# Mutational analysis of a nanobody designed against a glutaredoxin domain-containing protein

The target is a glutaredoxin domain-containing protein from Gammaproteobacteria.

Target sequence: MKKRQTRITLYSSRNCSHCRRAKAYLKEHHIPFTEQDVERNRRAQLDFMRAGGRGVPLIMVGEQQVHGFEPRQLQRALRQAGFDV

Starting nanobody, numbered sequentially along the chain: EVQLVESGGGLVQAGGSLRLFCAASGFTSDLHPMAWLRQAPGKRREWVADITFGGSAKYADSVKDRFTISRDNAKNTVSLQMNSLKPEDTAIYFCARPTTWEYIPPPYWDKEPVYWGQGTQVTVSS

The two are predicted to dock like this:
Amino acid sequence: MKKRQTRITLYSSRNCSHCRRAKAYLKEHHIPFTEQDVERNRRAQLDFMRAGGRGVPLIMVGEQQVHGFEPRQLQRALRQAGFDV
Amino acid sequence: EVQLVESGGGLVQAGGSLRLFCAASGFTSDLHPMAWLRQAPGKRREWVADITFGGSAKYADSVKDRFTISRDNAKNTVSLQMNSLKPEDTAIYFCARPTTWEYIPPPYWDKEPVYWGQGTQVTVSS
Repeated sequence: MKKRQTRITLYSSRNCSHCRRAKAYLKEHHIPFTEQDVERNRRAQLDFMRAGGRGVPLIMVGEQQVHGFEPRQLQRALRQAGFDV
Repeated sequence: EVQLVESGGGLVQAGGSLRLFCAASGFTSDLHPMAWLRQAPGKRREWVADITFGGSAKYADSVKDRFTISRDNAKNTVSLQMNSLKPEDTAIYFCARPTTWEYIPPPYWDKEPVYWGQGTQVTVSS
């Protein structure tokens, strides 16, 4: 059995090209994640704000924040959380 | 209709202080960040600072420790306290808010779709 993995949350919106790229990155590397649409879901919008969101995508790797689609930052955060990327 | 109106600009001697204000209207319940940018004569508009709805601020290196951005969400206002002003701070200062939820990296604020104010002139004399 694998160890319990860090939760990954992708905050996104419709018509967001960088959100699509972030999602594609996570899928390509087989990273499980939950997607939260900040335009459609008020709880997600409030959680996004509390996480310090400045815009979508915001990728939470546990407590770590990756703002926008920044592949090097995302890779670092995922590696620190034990993902093989 | 979204409107942003800047005020508080003027002429000040080097070492002085000014406080800029941006009044925002035409939206409610928006949790977008707000930013200040500036445009000096002959230069591109550059990002100065931004602040999240929750109050988390970031600053350009050139103004860090001298400028403070803040917001009052109840009044829909954003302000910029500018201390220890230098002649290099001379510019038209603009308030901005993104038109979408998409994240704008600081270098790209002048190239991405944002709502702009008309600007307020700040002139710092030596």

All structures and binding outcomes described here are predicted by computation, and none is measured experimentally.

## Design 1

The starting nanobody, the initial template, receives two CDR2 mutations: aspartate 50 to isoleucine and threonine 52 to isoleucine. Asp50 forms a salt bridge with Arg54 in a target loop, and Thr52 rests against the same arginine. The design underperforms severely in silico. No reliable binding mode emerges, plausibly because the arginine loses its countercharge, although either mutation could contribute.

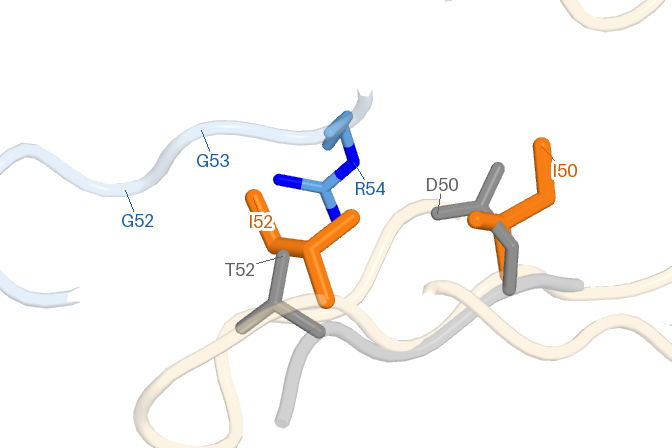
Aspartate 50 and threonine 52 to isoleucine, overlaid on the template pose, with old side chains gray, new ones orange and target Gly52, Gly53 and Arg54 blue. Here and below, any dashes link polar atoms that lie close in one sampled model; the description keeps to bonds found in a majority of the models.

## Design 2

A single binder mutation, aspartate 50 to proline, replaces the salt-bridge partner of target Arg54. The modelled interface deteriorates sharply, and the nanobody's placement becomes uncertain. Proline cannot pair with the positive charge and may also strain the local backbone.

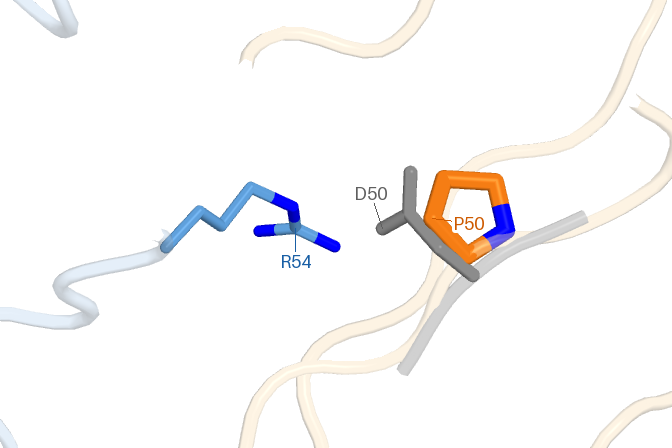
Aspartate 50 to proline, overlaid on the template pose beside target Arg54.

## Design 3

This design combines aspartate 50 to glycine with lysine 58 to leucine. Both original residues contact target Arg54, Asp50 with an opposite charge and Lys58 with a like one. The pair underperforms the template by a wide margin in silico and yields no dependable complex. Any relief of repulsion at position 58 apparently fails to offset the missing acid.

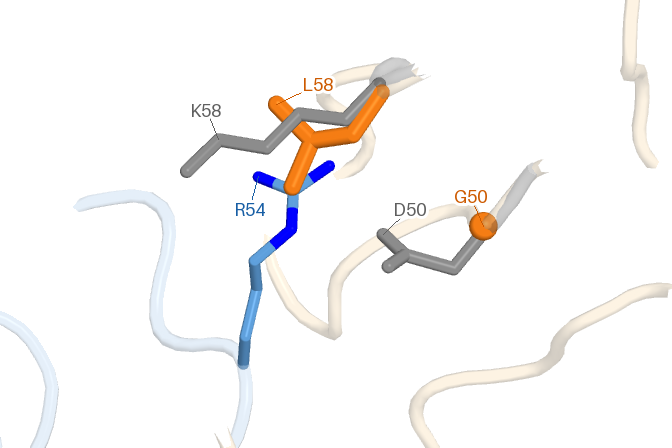
Aspartate 50 to glycine and lysine 58 to leucine, overlaid on the template pose near target Arg54.

## Design 4

The mutation is tyrosine 103 to valine, in CDR3. Tyr103 lies against target Arg54, Gly55, His67 and Gly68, and its backbone hydrogen-bonds to that of target Val56. The modelled interface deteriorates. The new contacts cannot be assigned reliably, but valine is probably too short to cover the surface spanned by the ring.

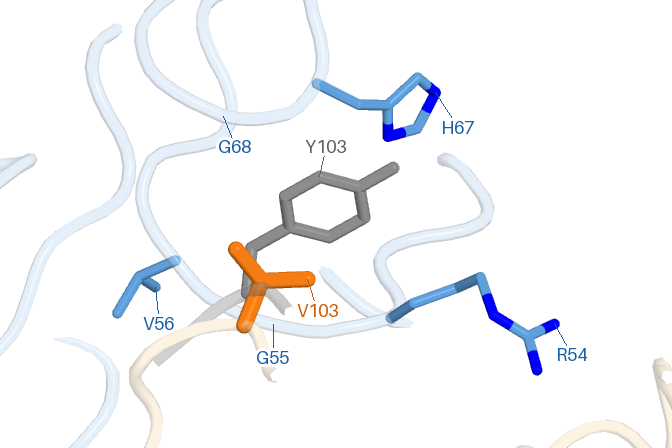
Tyrosine 103 to valine, with target Arg54, Val56 and His67.

## Design 5

Threonine 52 to tryptophan accompanies tyrosine 103 to glutamine. Both binder positions touch target Arg54 in the template, and Tyr103 extends to target His67 and Gly68. In silico, the design greatly underperforms, with no convincing docked arrangement. Crowding by tryptophan and loss of the tyrosine ring are both possible causes.

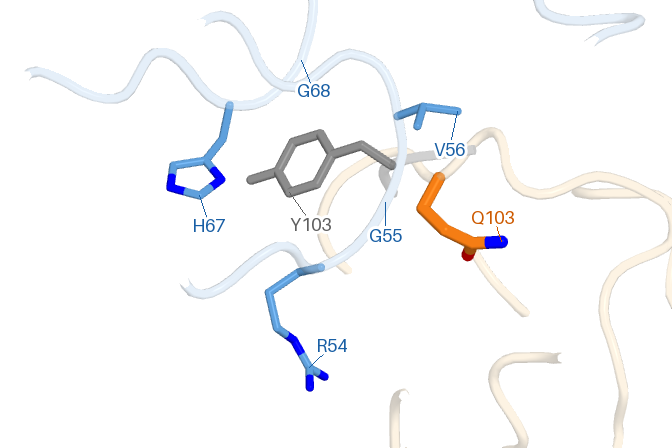
Tyrosine 103 to glutamine, with target Arg54, His67 and Gly68.

## Design 6

The binder mutations are phenylalanine 53 to tyrosine and tryptophan 101 to leucine. Phe53 touches target Met49, while Trp101 contacts target Val38, Glu39, Gln45 and Phe48 and shares a backbone hydrogen bond with target Val56. The modelled interface improves greatly, and this design becomes the template.

Tyr53 still meets Met49. Leu101 retains only the Glu39 contact and the backbone bond, while binder Leu31 now reaches target Val38. A smaller residue at 101 may let CDR1 settle closer, although the effects of the two mutations are not separated.

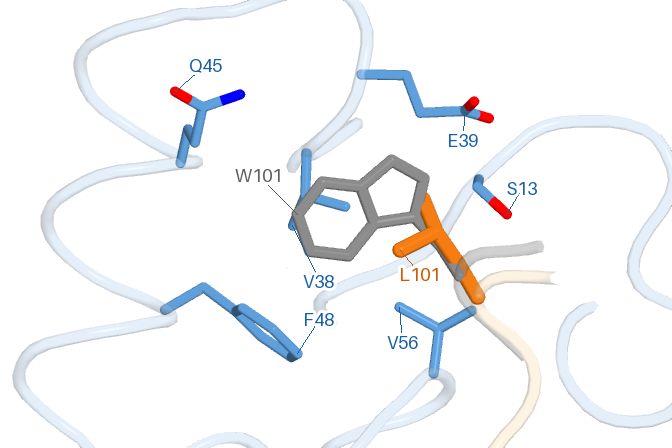
Tryptophan 101 to leucine, among target Val38, Glu39, Gln45, Phe48 and Val56.

## Design 7

Leucine 31 to arginine, in CDR1, is paired with the reversion of tyrosine 53 to phenylalanine. Leu31 contacts target Val38, Gln45 and Met49, and Tyr53 also touches that methionine. The design underperforms the template in silico.

Arg31 keeps only Gln45, whereas Phe53 stays against Met49. Binder Asp50 gains a backbone hydrogen bond with target Arg54, but binder Pro33 loses contact with it. A charged residue at 31 probably suits this largely nonpolar patch less well, though the missing tyrosine hydroxyl may also matter.

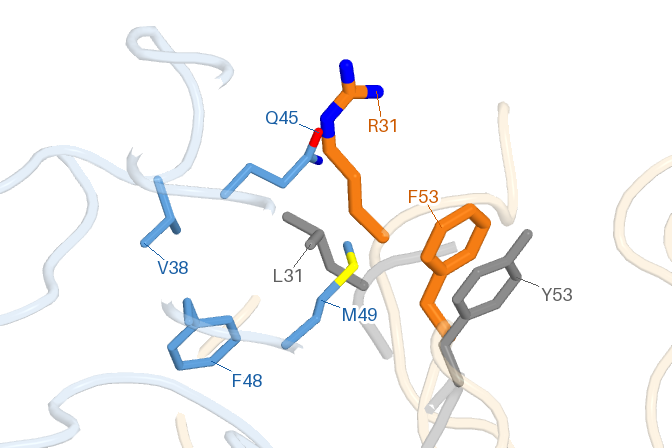
Leucine 31 to arginine and tyrosine 53 to phenylalanine, facing target Val38, Gln45, Phe48 and Met49.

## Design 8

Adjacent CDR3 residues change: leucine 101 to valine and glutamate 102 to isoleucine. Leu101 touches target Glu39 and bonds to the backbone of target Val56. Glu102 lies against target Cys16 and hydrogen-bonds to the backbone of target Ser17. The modelled interface deteriorates markedly, leaving the binding geometry unresolved. Isoleucine cannot reproduce the glutamate's hydrogen bond, and consecutive β-branched residues may distort the loop.

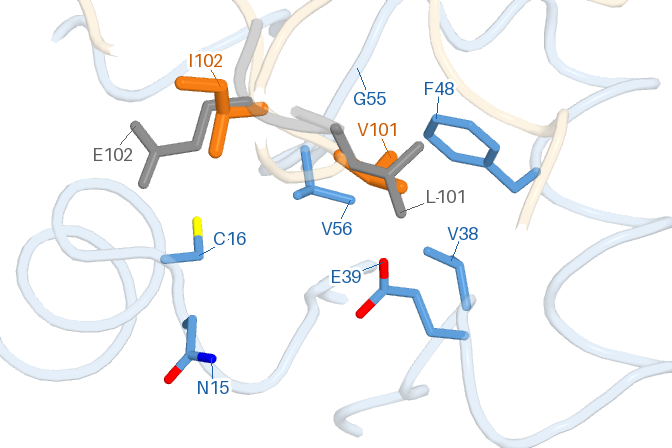
Leucine 101 to valine and glutamate 102 to isoleucine, near target Cys16, Glu39 and Val56.

## Design 9

Alanine 57 to tyrosine enlarges a CDR2 residue that only grazes target Arg54. This design outperforms the template in silico and replaces it. Tyr57 likewise makes only marginal contact with the arginine, so the contacts do not explain the gain.

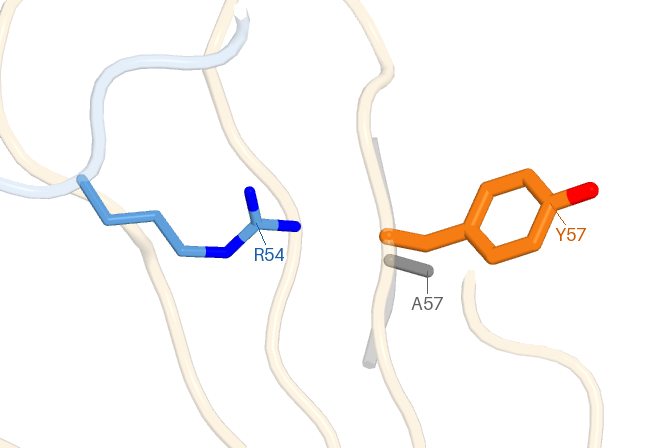
Alanine 57 to tyrosine, with target Arg54.

## Design 10

The binder carries threonine 52 to glutamine and glutamate 102 to methionine. Thr52 adjoins target Arg54, and Glu102 engages target Cys16 and the Ser17 backbone. The combination underperforms heavily in silico and cannot be positioned with confidence. Methionine lacks the carboxylate that accepts the hydrogen bond, and glutamine may be too long for position 52.

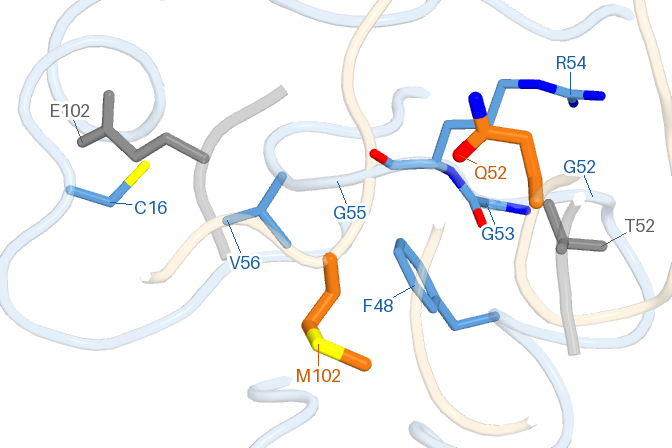
Threonine 52 to glutamine and glutamate 102 to methionine, overlaid on the template pose near target Cys16 and Arg54.

## Design 11

Serine 56 to threonine is combined with tyrosine 103 to lysine. Binder Ser56 hydrogen-bonds to target Arg54, and binder Tyr103 spans target Arg54, Gly55, His67 and Gly68. A large deterioration of the modelled interface follows, with no trustworthy pose. Lysine would bring positive charge near the arginine, and threonine's extra methyl group could disturb the hydrogen bonding.

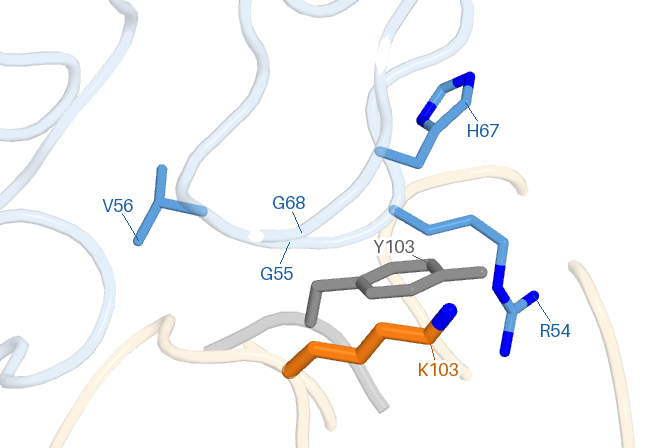
Tyrosine 103 to lysine, with target Arg54, Gly55 and His67.

## Design 12

Aspartate 50 to lysine reverses the charge of the binder residue paired with target Arg54. In silico, the design underperforms drastically.

Lys50 finds no stable partner on the target, and the nanobody shifts. Binder Tyr53 now meets target Arg54 and Gly55, and binder Thr100 bonds to the backbone of target Asn15. Binder Pro33 and Thr52 leave the arginine, and binder Leu31 leaves target Val38. The salt bridge therefore appears to help orient the whole interface.

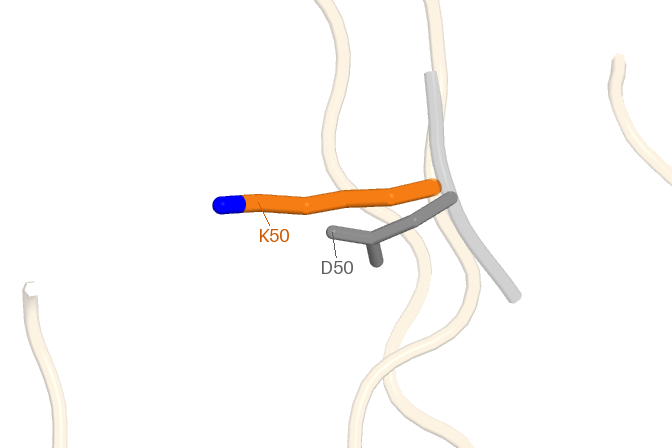
Aspartate 50 to lysine, with the template overlaid on the new pose and no target residue near enough to draw.

## Design 13

The mutations are aspartate 30 to serine in CDR1 and proline 105 to phenylalanine in CDR3. Asp30 merely brushes target Met49, and Pro105 has no persistent target contact. The modelled interface deteriorates severely, and no well-defined complex results. Direct contacts do not account for this, but a change in loop shape might.

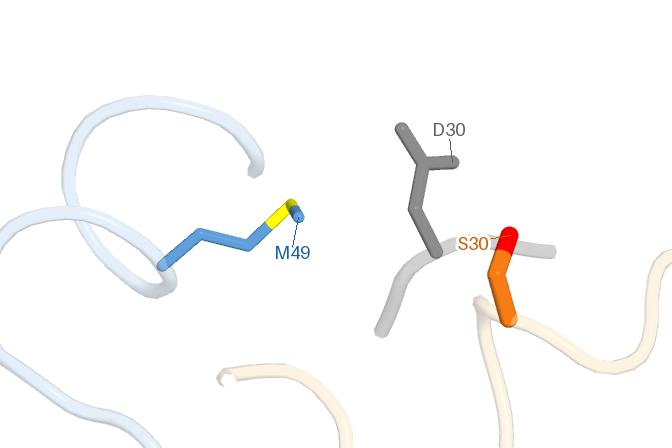
Aspartate 30 to serine, near target Met49.

## Design 14

Tyrosine 103 to glutamine is now made alone, replacing the binder ring that covers target Arg54, Gly55, His67 and Gly68. The design substantially underperforms the template in silico.

Gln103 keeps the Gly55 contact and the backbone bond to target Val56, and it hydrogen-bonds to the Gly68 backbone. Binder Glu102 adds hydrogen bonds to target Ser17 and His18. However, position 103 no longer covers Arg54 or His67, and binder Pro33 also loses the arginine. Extra hydrogen bonds seem a poor substitute for broad aromatic packing here.

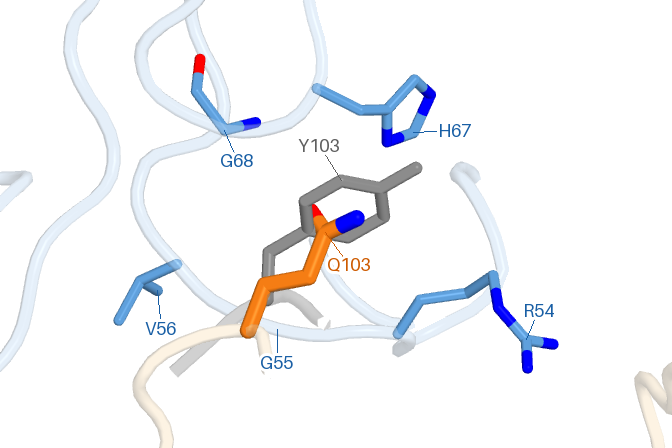
Tyrosine 103 to glutamine, with target Gly55, Val56, His67 and Gly68.

## Design 15

Proline 33 to glutamine alters a CDR1 residue that sits against target Arg54. The modelled interface deteriorates greatly.

Gln33 scarcely reaches the arginine. Binder Thr52 gains contacts with target Gly52 and Gly53, but binder Leu31 loses target Val38 and Phe48, and binder Ser56 loses its backbone hydrogen bond with Arg54. Proline probably both supports the arginine and holds CDR1 in shape.

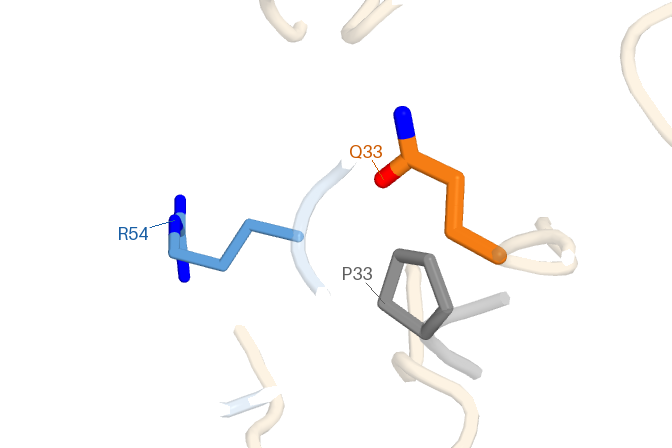
Proline 33 to glutamine, beside target Arg54.

## Design 16

The binder mutation is threonine 52 to asparagine, at a position that leans on target Arg54. The modelled interface improves, making this the new template.

Asn52 hydrogen-bonds to the backbone of target Met49 and Gly53. Binder Asp50 adds close packing with Arg54, while binder Ser56 gives up a hydrogen bond to it. The short amide likely has a suitable reach for the exposed backbone where the target helix gives way to a loop.

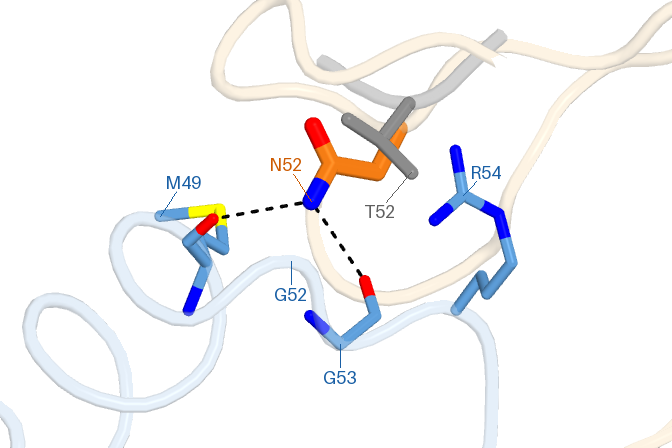
Threonine 52 to asparagine, with target Met49, Gly52, Gly53 and Arg54.

## Design 17

Proline 33 to tryptophan places an aromatic side chain where the binder's proline meets target Arg54. This design underperforms in silico.

Trp33 contacts the arginine and hydrogen-bonds to its backbone, and binder Ser56 regains its hydrogen bond. Binder Tyr103, however, loses Arg54, and binder Leu31 trades target Phe48 for Met49. The bulky indole may make its own contacts at its neighbours' expense.

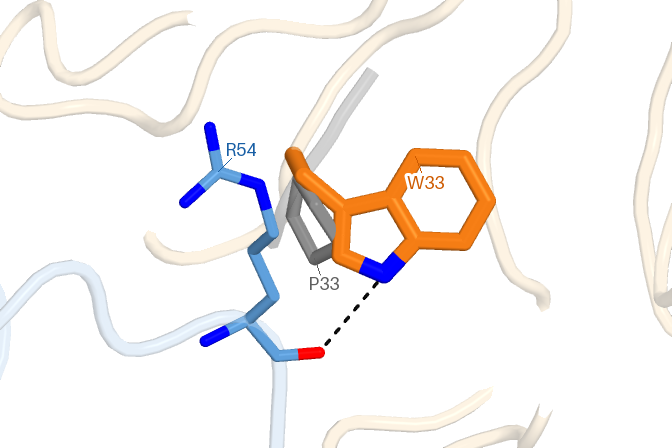
Proline 33 to tryptophan, beside target Arg54.

## Final design and target preferences

Design 16 is the best overall and far outperforms the start in silico, with a confidently predicted interface. It carries threonine 52 to asparagine, phenylalanine 53 to tyrosine, alanine 57 to tyrosine and tryptophan 101 to leucine.

Final sequence: EVQLVESGGGLVQAGGSLRLFCAASGFTSDLHPMAWLRQAPGKRREWVADINYGGSYKYADSVKDRFTISRDNAKNTVSLQMNSLKPEDTAIYFCARPTTLEYIPPPYWDKEPVYWGQGTQVTVSS

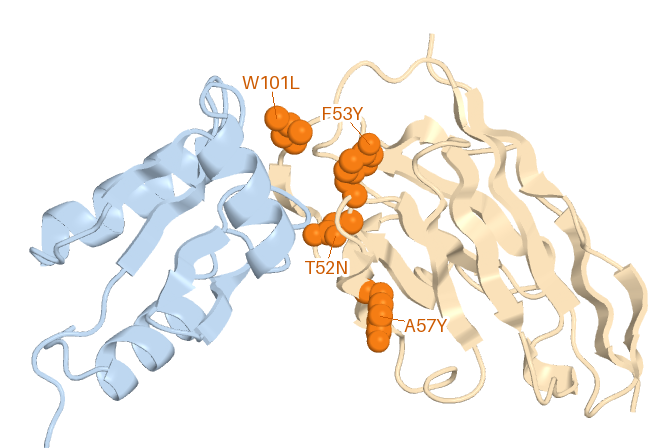
The final complex, with the target pale blue, the binder pale orange and side chains that differ from the start as orange spheres.

The predictions favor a binder organized around target Arg54, with aspartate at 50 for the salt bridge, a compact proline at 33 and a tyrosine at 103 that extends toward target His67. Binder Ser56 and Lys58 complete the arginine's surroundings. Asparagine is preferred at binder position 52, where it bonds to the target backbone, and tyrosine at 57 for reasons that remain unclear.

In the favored model, the backbones of binder residues 101 and 103 pair with target Val56, and binder Glu102 engages target Cys16 and Ser17. Binder Leu31 and Tyr53 cover the largely nonpolar patch around target Val38, Phe48 and Met49. Support for Leu31, Tyr53, Ser56, Leu101 and Glu102 comes only from combined mutations and is therefore less certain.

The predictions disfavor removing or reversing the charge at binder position 50, replacing the ring at 103 with a small or flexible polar side chain, and enlarging position 33. They also counsel caution with loop residues that scarcely meet the target, and with hydrogen bonds gained at the cost of packing around Arg54.